User: How can an antibody grip a surface where charged side chains crowd around hydrophobic ones, across helices, strands and a loop? The target is the bacterial UPF0102 protein GYA72_05370.

Target sequence: MENKSKILTGKKGEKIAIEYLKKNGYHIKEINFRCPLGELDIVAREKKTIVFVEVKTRYSIKSGYPEQSVNFRKQRKLSQLAQWYMQKNKITEQSARFDVVAITLDKQCVDIKLIKNAFDFID

Starting antibody Fv: VH: QVQLVESGGGVVQPGRSLRLSCAASGFSVELTNMHWVRQAPGKGLEWVAVIKLIGGKKYYTDSVKGRFTISRDNSKNTLYLQMNTLRAEDTAVYYCARAIRIEIDGKKSVDPVWGKGTTVTVSS VL: DIQMTQSPSSLSASVGDRVTITCRASQSVGTDLNWYQQKPGKAPKLLIYAASSLNSGVPSRFSGSGSGTDFTLTISSLQPEDFATYYCQQTYSDVYTFGGGTKVEIK

The two are predicted to dock like this:
Amino acid sequence: MENKSKILTGKKGEKIAIEYLKKNGYHIKEINFRCPLGELDIVAREKKTIVFVEVKTRYSIKSGYPEQSVNFRKQRKLSQLAQWYMQKNKITEQSARFDVVAITLDKQCVDIKLIKNAFDFID
Amino acid sequence: QVQLVESGGGVVQPGRSLRLSCAASGFSVELTNMHWVRQAPGKGLEWVAVIKLIGGKKYYTDSVKGRFTISRDNSKNTLYLQMNTLRAEDTAVYYCARAIRIEIDGKKSVDPVWGKGTTVTVSS
Amino acid sequence: DIQMTQSPSSLSASVGDRVTITCRASQSVGTDLNWYQQKPGKAPKLLIYAASSLNSGVPSRFSGSGSGTDFTLTISSLQPEDFATYYCQQTYSDVYTFGGGTKVEIK
């Protein structure tokens, strides 16, 4: 019951993020990209930049956003995944960055926060 | 561009049924809470119903419970209000509405969208 | 259902006046309260959300305060375009009740 609800909340959050990103000039390239190292939520392009987007979603009875920061361990993992993706797709000369979309699904309305350039690549 | 357009209003006799439609463009009705709000001639705003994003749960004001049903068709991106057993006091302009809270680089806003309304008149 | 009581139901004021409208909830709604402005023949316009947060594009002469059961909308210096009806709405429960409205008329 609870596990099923968290999965549905996460899926709706990802759909909302995609809808919002498209409205803001992002072109979606991948959704839930999987590889041996893990999973990337969204891979997109804004103008000439490849953007790796982490989606953070929660259900809340109060307004507000989920924790928006990505801890160092996760930043390192996402950096490795992003480099793997770019190597696989032979992307060697384009700018890349990480964005975070924080979404709260609550009683009142949907709360959406886009944080561009949320963190730098880590070795 | 985000837009809501209501239709299906008209003049009907008490006891009859009517279905209102609210066509949405520029966003998906399944990805937000959707509301009906009405306003009787010369009176204040009255919240009528919501269909929630999570679980599709439906809530109604007491005066319409058992008579009105809110629903949506995600393939047509349309919200509905089925109104059965209409009464004179249901005479009103009916609005559909949604709201999203947005923050980009620290700048906060709410993006509310209301339709222009559709008029329902219940009289003999 | 949570009842929302607005007062006054109407008032007359002059341009430049400070106007205060109150809204009382029948039980605590925390800060889950919106204020709307409505002009004749138009859909409502959101002014204040979360009791005190000014919506984008709304003039700074509008402010909201309060929490729990007692809420206030203040217009610090009334302008000609502010003659309208104002509604509070609680968003704490899943039955999103409006107050009865306050009509602000020119004196």
């Amino acid at each position: 019951m609870e596990n099923k609800s968290k999965i549905l909340t996460g899926k709706k959050g990802e759909k909302i993020a995609i809808e919002y990103l498209k409205k803001n000039g992002y072109h979606i390239k991948e959704i839930n990209f999987r590889c041996p190292l893990g999973e990337l939520d969204i891979v997109a392009r804004e103008k000439k930049t490849i953007v790796f987007v982490e989606v953070k979603t929660r259900y809340s009875i109060k307004s507000g956003y989920p924790e928006q920061s990505v801890n160092f361990r996760k930043q390192r993992k996402l950096s490795q995944l992003a480099q793997w993706y770019m190597q696989k797709n032979k992307i060697t000369e384009q700018s890349a960055r990480f964005d975070v979309v924080a979404i709260t699904l609550d009683k009142q309305c949907v709360d959406i926060k886009l944080i561009k350039n949320a963190f730098d690549f880590i070795d | 561009q985000v837009q809501l357009v209501e239709s299906g209003g008209g003049v009907v006799q008490p006891g009859r049924s009517l279905r209102l439609s609210c066509a949405a463009s520029g966003f998906s009705v399944e990805l937000t809470n959707m509301h009906w709000v009405r306003q009787a001639p010369g009176k204040g705003l009255e919240w009528v119903a919501v269909i929630k994003l999570i679980g599709g749960k439906k809530y109604y004001t007491d005066s319409v419970k058992g008579r009105f049903t809110i629903s949506r068709d995600n393939s047509k991106n349309t919200l509905y209000l089925q109104m059965n057993t209409l009464r004179a006091e249901d005479t009103a302009v009916y609005y559909c509405a949604r709201a999203i809270r947005i923050e980009i680089d620290g700048k906060k806003s709410v993006d509310p969208v209301w339709g222009k309304g559709t008029t329902v008149t219940v009289s003999s | 259902d949570i009842q929302m009581t607005q007062s006054p139901s109407s008032l007359s004021a002059s341009v430049g006046d400070r106007v205060t409208i109150t809204c009382r909830a029948s039980q605590s709604v925390g800060t889950d309260l919106n204020w709307y402005q409505q002009k004749p023949g138009k859909a409502p316009k959101l002014l204040i959300y979360a009791a005190s947060s000014l919506n984008s594009g709304v003039p700074s002469r509008f402010s909201g305060s309060g929490s729990g059961t007692d809420f206030t909308l203040t217009i610090s210096s009334l302008q000609p375009e502010d003659f309208a009806t104002y509604y509070c709405q609680q968003t704490y429960s899943d039955v999103y009740t409006f107050g009865g409205g306050t009509k602000v008329e020119i004196k």

Expert: It has to balance burying greasy groups against finding partners for polar ones. All structures and binding outcomes here are computed, not measured. Numbering runs sequentially along each chain. Antibody residues are marked heavy or light, and all others belong to the target. Each trial is compared with the reference, the best design so far.

User: Light T91, in CDR-L3, hydrogen-bonds to Q108 and rests against it. Will T to L at position 91 let the binder engage the target more strongly?

Expert: Yes, more strongly, the prediction says, so this becomes the reference. Leucine gives up the hydrogen bond but still lies against Q108. A larger nonpolar surface probably suits this spot better than a hydroxyl.

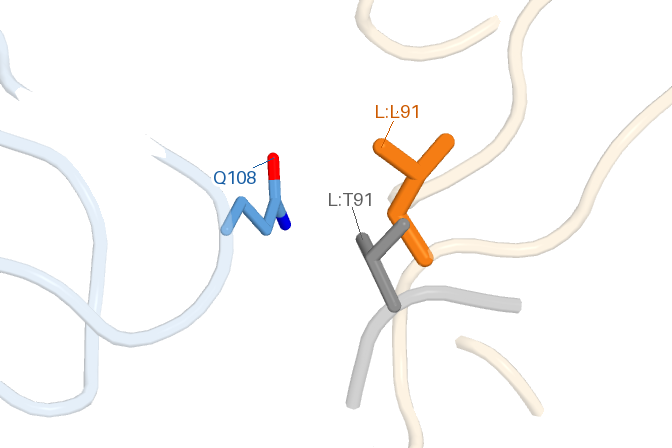
T to L at light position 91 beside Q108, with the old side chain gray, the new one orange and target residues blue. Throughout, dashed lines are the polar contacts of just the one model drawn; some don't hold up in repeat predictions, and the text doesn't count them.

User: Heavy R101, in CDR-H3, forms salt bridges with D106 and D111, hydrogen-bonds to S63 and Q108, contacts C109, and pairs its backbone with V110 and I112. Does R to Q at position 101 reduce the hold?

Expert: Yes, the predicted hold is greatly reduced, and the mutation is dropped. No reliable binding arrangement emerges. Glutamine is shorter and neutral, so it presumably cannot satisfy the aspartates.

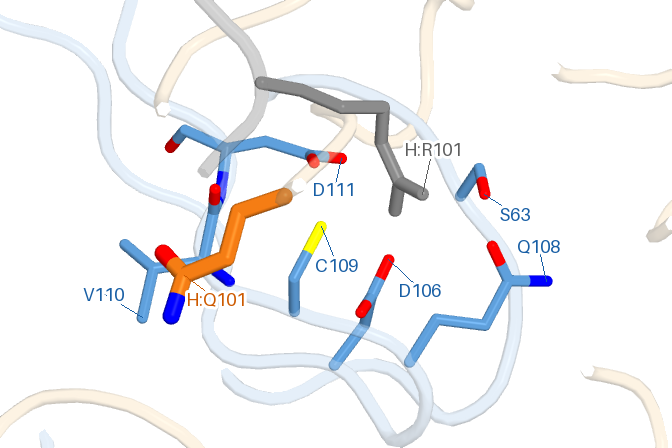
R to Q at heavy position 101, overlaid on the reference pose near D106 and D111.

User: Take R to S at that same heavy position 101, with D to P at light position 94, which only grazes K107. Is binding tightened or loosened?

Expert: Loosened sharply, by the look of the prediction, so neither is kept. The model cannot place the antibody with confidence. Losing arginine again is a plausible cause, though proline may contribute.

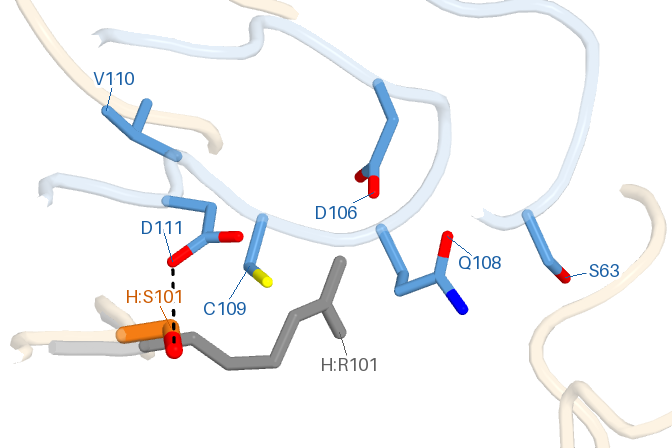
R to S at heavy position 101, near D106, C109 and D111.

User: Heavy P112 has no consistent target contact, while light D32, in CDR-L1, touches and hydrogen-bonds to Q108. True or false: P to E at heavy position 112 with D to S at light position 32 makes a weaker binder.

Expert: False, it is predicted to be stronger, and both enter the reference. Light S32 keeps the hydrogen bond with less packing, and heavy E112 makes no lasting contact. The contacts explain neither the gain nor which mutation supplies it.

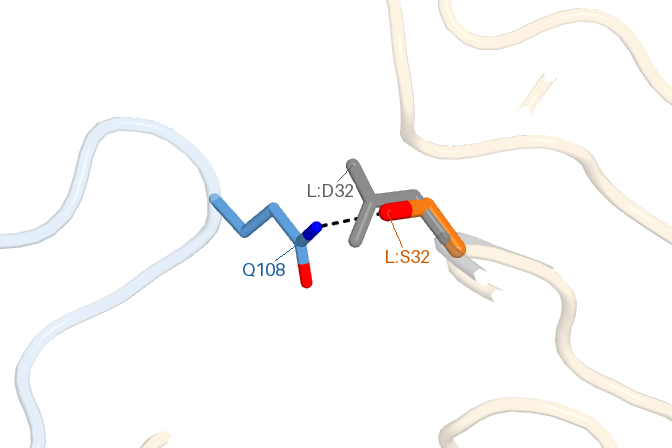
D to S at light position 32, beside Q108.

User: Heavy S28, in CDR-H1, hydrogen-bonds to E19 through side chain and backbone. Light Y92 has a backbone hydrogen bond to K107. With S to I at heavy position 28 and Y to W at light position 92, would the binder lose grip?

Expert: Yes, its modelled grip would loosen, and the reference stands. Light W92 keeps its bond and heavy L31 picks up K12, but heavy I28 merely leans on E19. Denying that carboxylate its hydrogen bonds may be the cost.

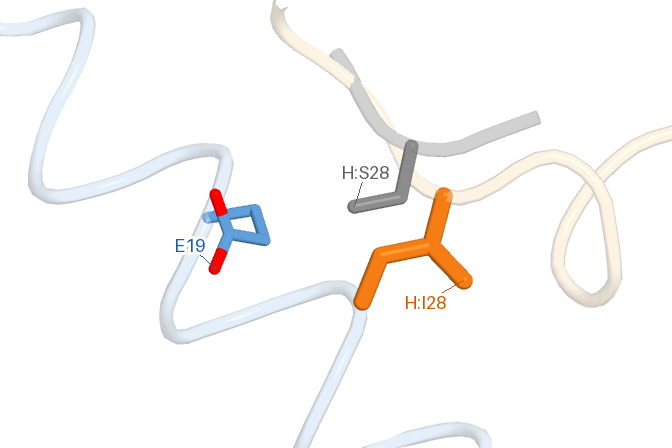
S to I at heavy position 28, beside E19.

User: Heavy L31 nestles against K15 and I16 on the target's helix. Evaluate L to T at position 31: better binder, worse, or equivalent?

Expert: A much worse binder by prediction, so leucine stays. Threonine keeps those contacts and hydrogen-bonds to E19, while heavy E30 gains a salt bridge to K15. However, heavy R72 now sits near the like-charged K12. That repulsion and poorer hydrophobic cover of I16 may outweigh the additions.

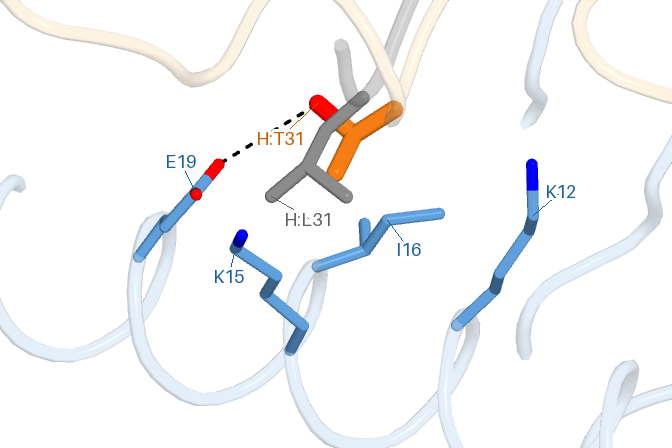
L to T at heavy position 31, among K12, K15, I16 and E19.

User: Light L91 lies against Q108. Will L to F at position 91 let the binder engage more strongly?

Expert: No, about as strongly in the model, and leucine is retained. The ring also meets Q108, but hydrogen bonds disappear from heavy R101 and light S32 to Q108, and from light Y96 to the K107 backbone. Extra packing may offset those losses.

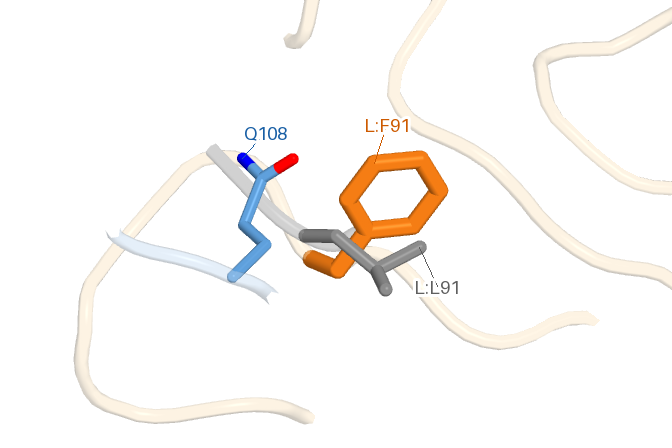
L to F at light position 91, beside Q108.

User: Light Y92 reaches K107 through its backbone. Does Y to W at position 92, on its own, reduce the hold?

Expert: No, the computed hold is essentially unaffected, and the reference is unchanged. The backbone bond survives, and heavy K52 now presses on K107. This points to the heavy position 28 mutation as the likely liability in the earlier pair.

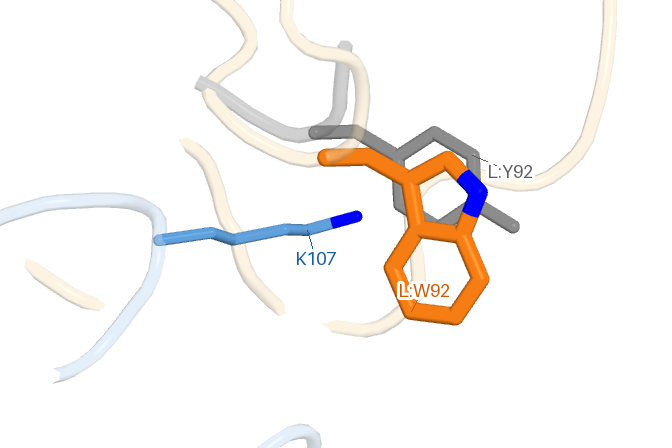
Y to W at light position 92, beside K107.

User: Heavy L31 covers K15 and I16, and heavy D105 skims L114 and K116. With L to Q at position 31 and D to E at position 105, is binding tightened or loosened?

Expert: Loosened greatly, as predicted here, so both are discarded. No trustworthy pose is found. The mutations are not separated, but the result fits the idea that heavy position 31 needs a hydrophobic side chain.

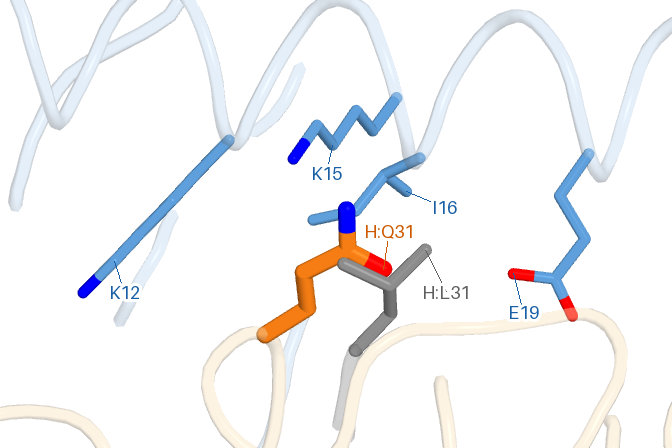
L to Q at heavy position 31, near K15 and I16.

User: Heavy E103 pairs its backbone with I112 and L114 and lies along K113, forming a salt bridge. Light L91 contacts Q108. True or false: E to D at heavy position 103 with L to S at light position 91 makes a weaker binder.

Expert: True, it is predicted to be far weaker, and neither carries forward. The pose is too uncertain to read. Aspartate may fall short of K113, serine may leave Q108 poorly covered, or both.

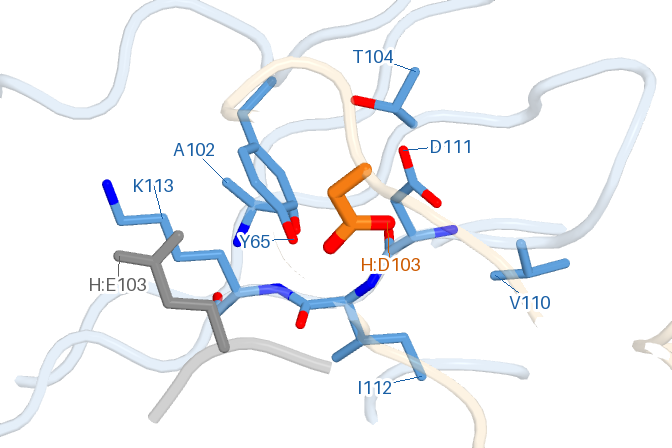
E to D at heavy position 103, overlaid on the reference pose near I112 and K113.

User: Heavy E30 only brushes K12 and K15, and light Y92 has its backbone bond to K107. With E to D at heavy position 30 and Y to F at light position 92, would the binder lose grip?

Expert: No, its expected grip stays about the same, so the reference remains. Heavy D30 gains a backbone hydrogen bond to K12, while light F92 loses steady contact. The changes may cancel, or each may matter little.

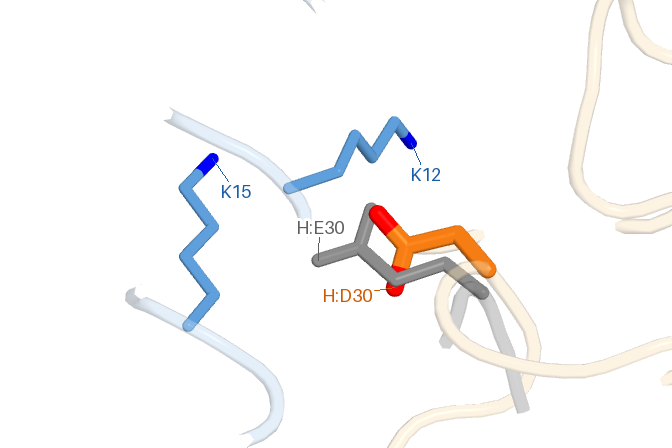
E to D at heavy position 30, near K12 and K15.

User: Heavy I104 makes only glancing contact with Y20, N24 and L114, and light S32 hydrogen-bonds to Q108. Evaluate I to Q at heavy position 104 with S to D at light position 32.

Expert: A better binder in the prediction, and the pair joins the reference. Heavy Q104 hydrogen-bonds to Y20 and settles against L114, while the restored light D32 still bonds to Q108. Glutamine plausibly suits a spot offering both a hydroxyl and a greasy surface, though its share is not isolated.

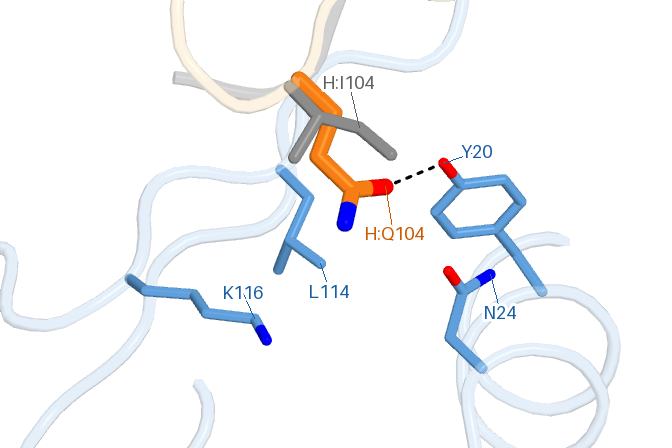
I to Q at heavy position 104, among Y20, N24, L114 and K116.

User: Heavy A99 scarcely meets C109 and V110. Light L91 touches Q108 and now has a backbone hydrogen bond to it. Will A to P at heavy position 99 with L to F at light position 91 give stronger engagement?

Expert: No, far weaker engagement is predicted, and both are set aside. The antibody shifts: heavy P99, heavy I100 and light F91 meet Q108, but the light position 91 hydrogen bond goes. Heavy R101 loses D106 and C109, and heavy R72 approaches K12. Phenylalanine was tolerated in an earlier reference, so proline may be distorting CDR-H3, alone or with the ring.

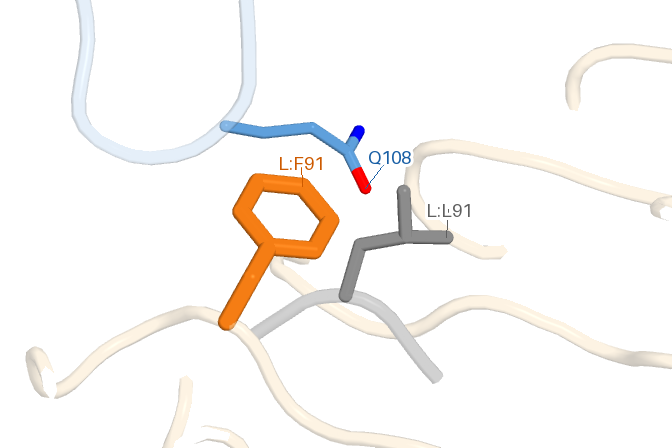
L to F at light position 91, next to Q108.

User: Heavy L53, in CDR-H2, sits against K12 and L105, with a backbone hydrogen bond to K12. Does L to Y at position 53 reduce the hold?

Expert: No, the predicted hold barely changes, and leucine stays. Tyrosine keeps those contacts, reaches D106, C109 and V110, and hydrogen-bonds to the D106 backbone. Heavy I100 gains V110, but light Y96 loses its bond to K107. A wider footprint apparently brings no net benefit.

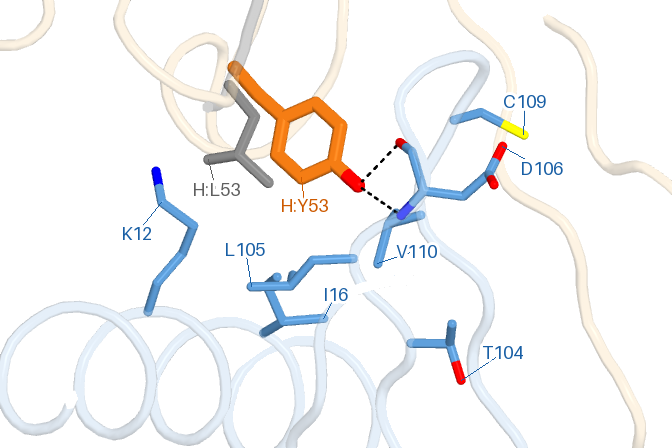
L to Y at heavy position 53, among K12, L105, D106, C109 and V110.

User: Heavy I100 grazes C109, V110 and I112, while heavy R101 bridges D106 and D111, contacts C109 and pairs with the target's strand. With I to T at position 100 and R to I at position 101, is binding tightened or loosened?

Expert: Loosened drastically, according to the model, so neither is adopted. No dependable pose emerges. Isoleucine offers the aspartates no charge, echoing the other arginine replacements, although threonine may add to the loss.

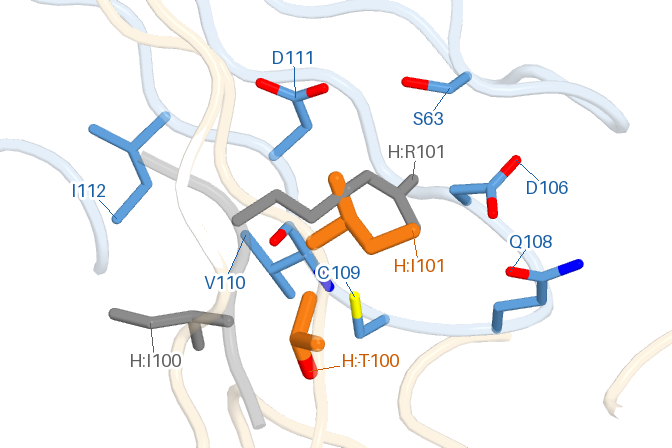
I to T at heavy position 100 and R to I at heavy position 101, overlaid on the reference pose near D106, D111 and I112.

User: At those same heavy chain sites, true or false: I to V at position 100 with R to W at position 101 makes a weaker binder.

Expert: True, it is predicted to be weaker, and the reference holds. Heavy V100 touches I112. Heavy W101 keeps the backbone pairing and lies against C109 and D111, but the salt bridges vanish. Its broad ring may preserve some of arginine's packing, which could explain the milder loss.

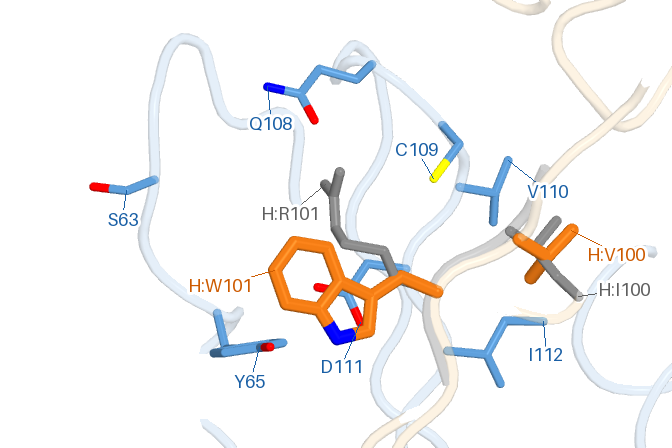
I to V at heavy position 100 and R to W at heavy position 101, near C109, D111 and I112.

User: Heavy L53 contacts K12 and L105, and heavy A99 skirts C109 and V110. With L to F at position 53 and A to V at position 99, would the binder lose grip?

Expert: Yes, its computed grip would loosen, so both are left out. Heavy F53 meets L105 and V110 but loses K12, heavy V99 hardly reaches C109, and heavy L31 gains E19. Tyrosine fitted at heavy position 53, so ring size alone seems an unlikely cause. The lost K12 contact or the bulkier valine could be responsible.

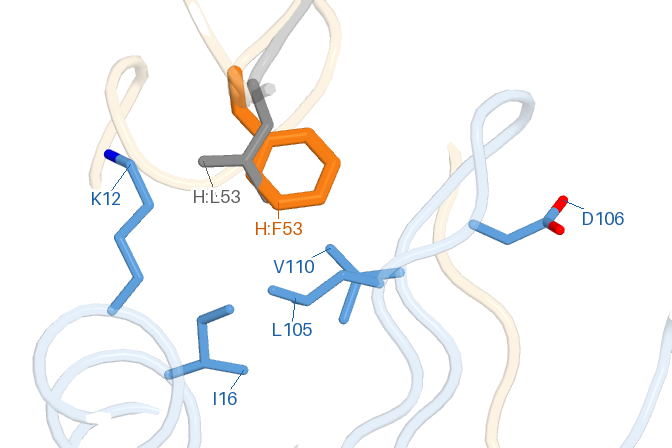
L to F at heavy position 53, near K12, L105 and V110.

User: Which design comes out best overall?

Expert: The one combining T to L at light position 91, P to E at heavy position 112 and I to Q at heavy position 104, with light D32 restored. It is predicted to bind far better than the start, with a confidently modelled interface.

Final sequence: VH: QVQLVESGGGVVQPGRSLRLSCAASGFSVELTNMHWVRQAPGKGLEWVAVIKLIGGKKYYTDSVKGRFTISRDNSKNTLYLQMNTLRAEDTAVYYCARAIRIEQDGKKSVDEVWGKGTTVTVSS VL: DIQMTQSPSSLSASVGDRVTITCRASQSVGTDLNWYQQKPGKAPKLLIYAASSLNSGVPSRFSGSGSGTDFTLTISSLQPEDFATYYCQQLYSDVYTFGGGTKVEIK

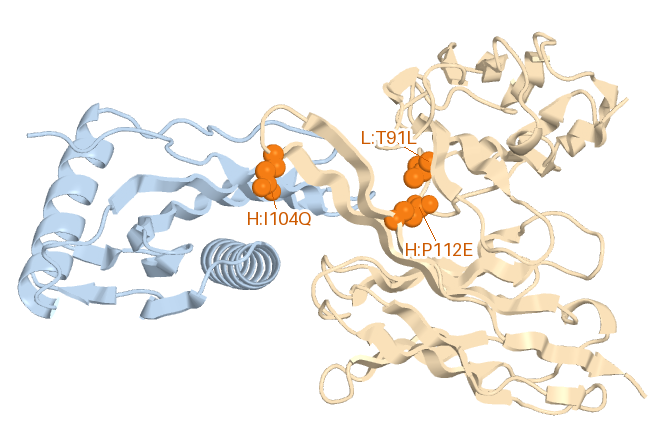
The final complex, with the target pale blue, the binder pale orange and side chains that differ from the start as orange spheres.

User: What does this target want from a binder?

Expert: The predictions favor a CDR-H3 that pairs its backbone with the target's strand from V110 to L114, with arginine at heavy position 101 bridging D106 and D111. Glutamate at heavy position 103 for K113 and glutamine at heavy position 104 for Y20 also appear suitable, though both were tested only in paired mutations.

Along the helix, they favor leucine at heavy position 31 over I16 and a hydrogen-bonding serine at heavy position 28 for E19. Leucine or tyrosine serves at heavy position 53, against L105. Near Q108, light position 91 does best with a sizeable hydrophobic side chain, while light position 92 tolerates different aromatics.

They argue against replacing heavy R101, making heavy position 31 polar and, less certainly, putting proline or valine at heavy position 99. Added contacts alone are no assurance of tighter predicted binding.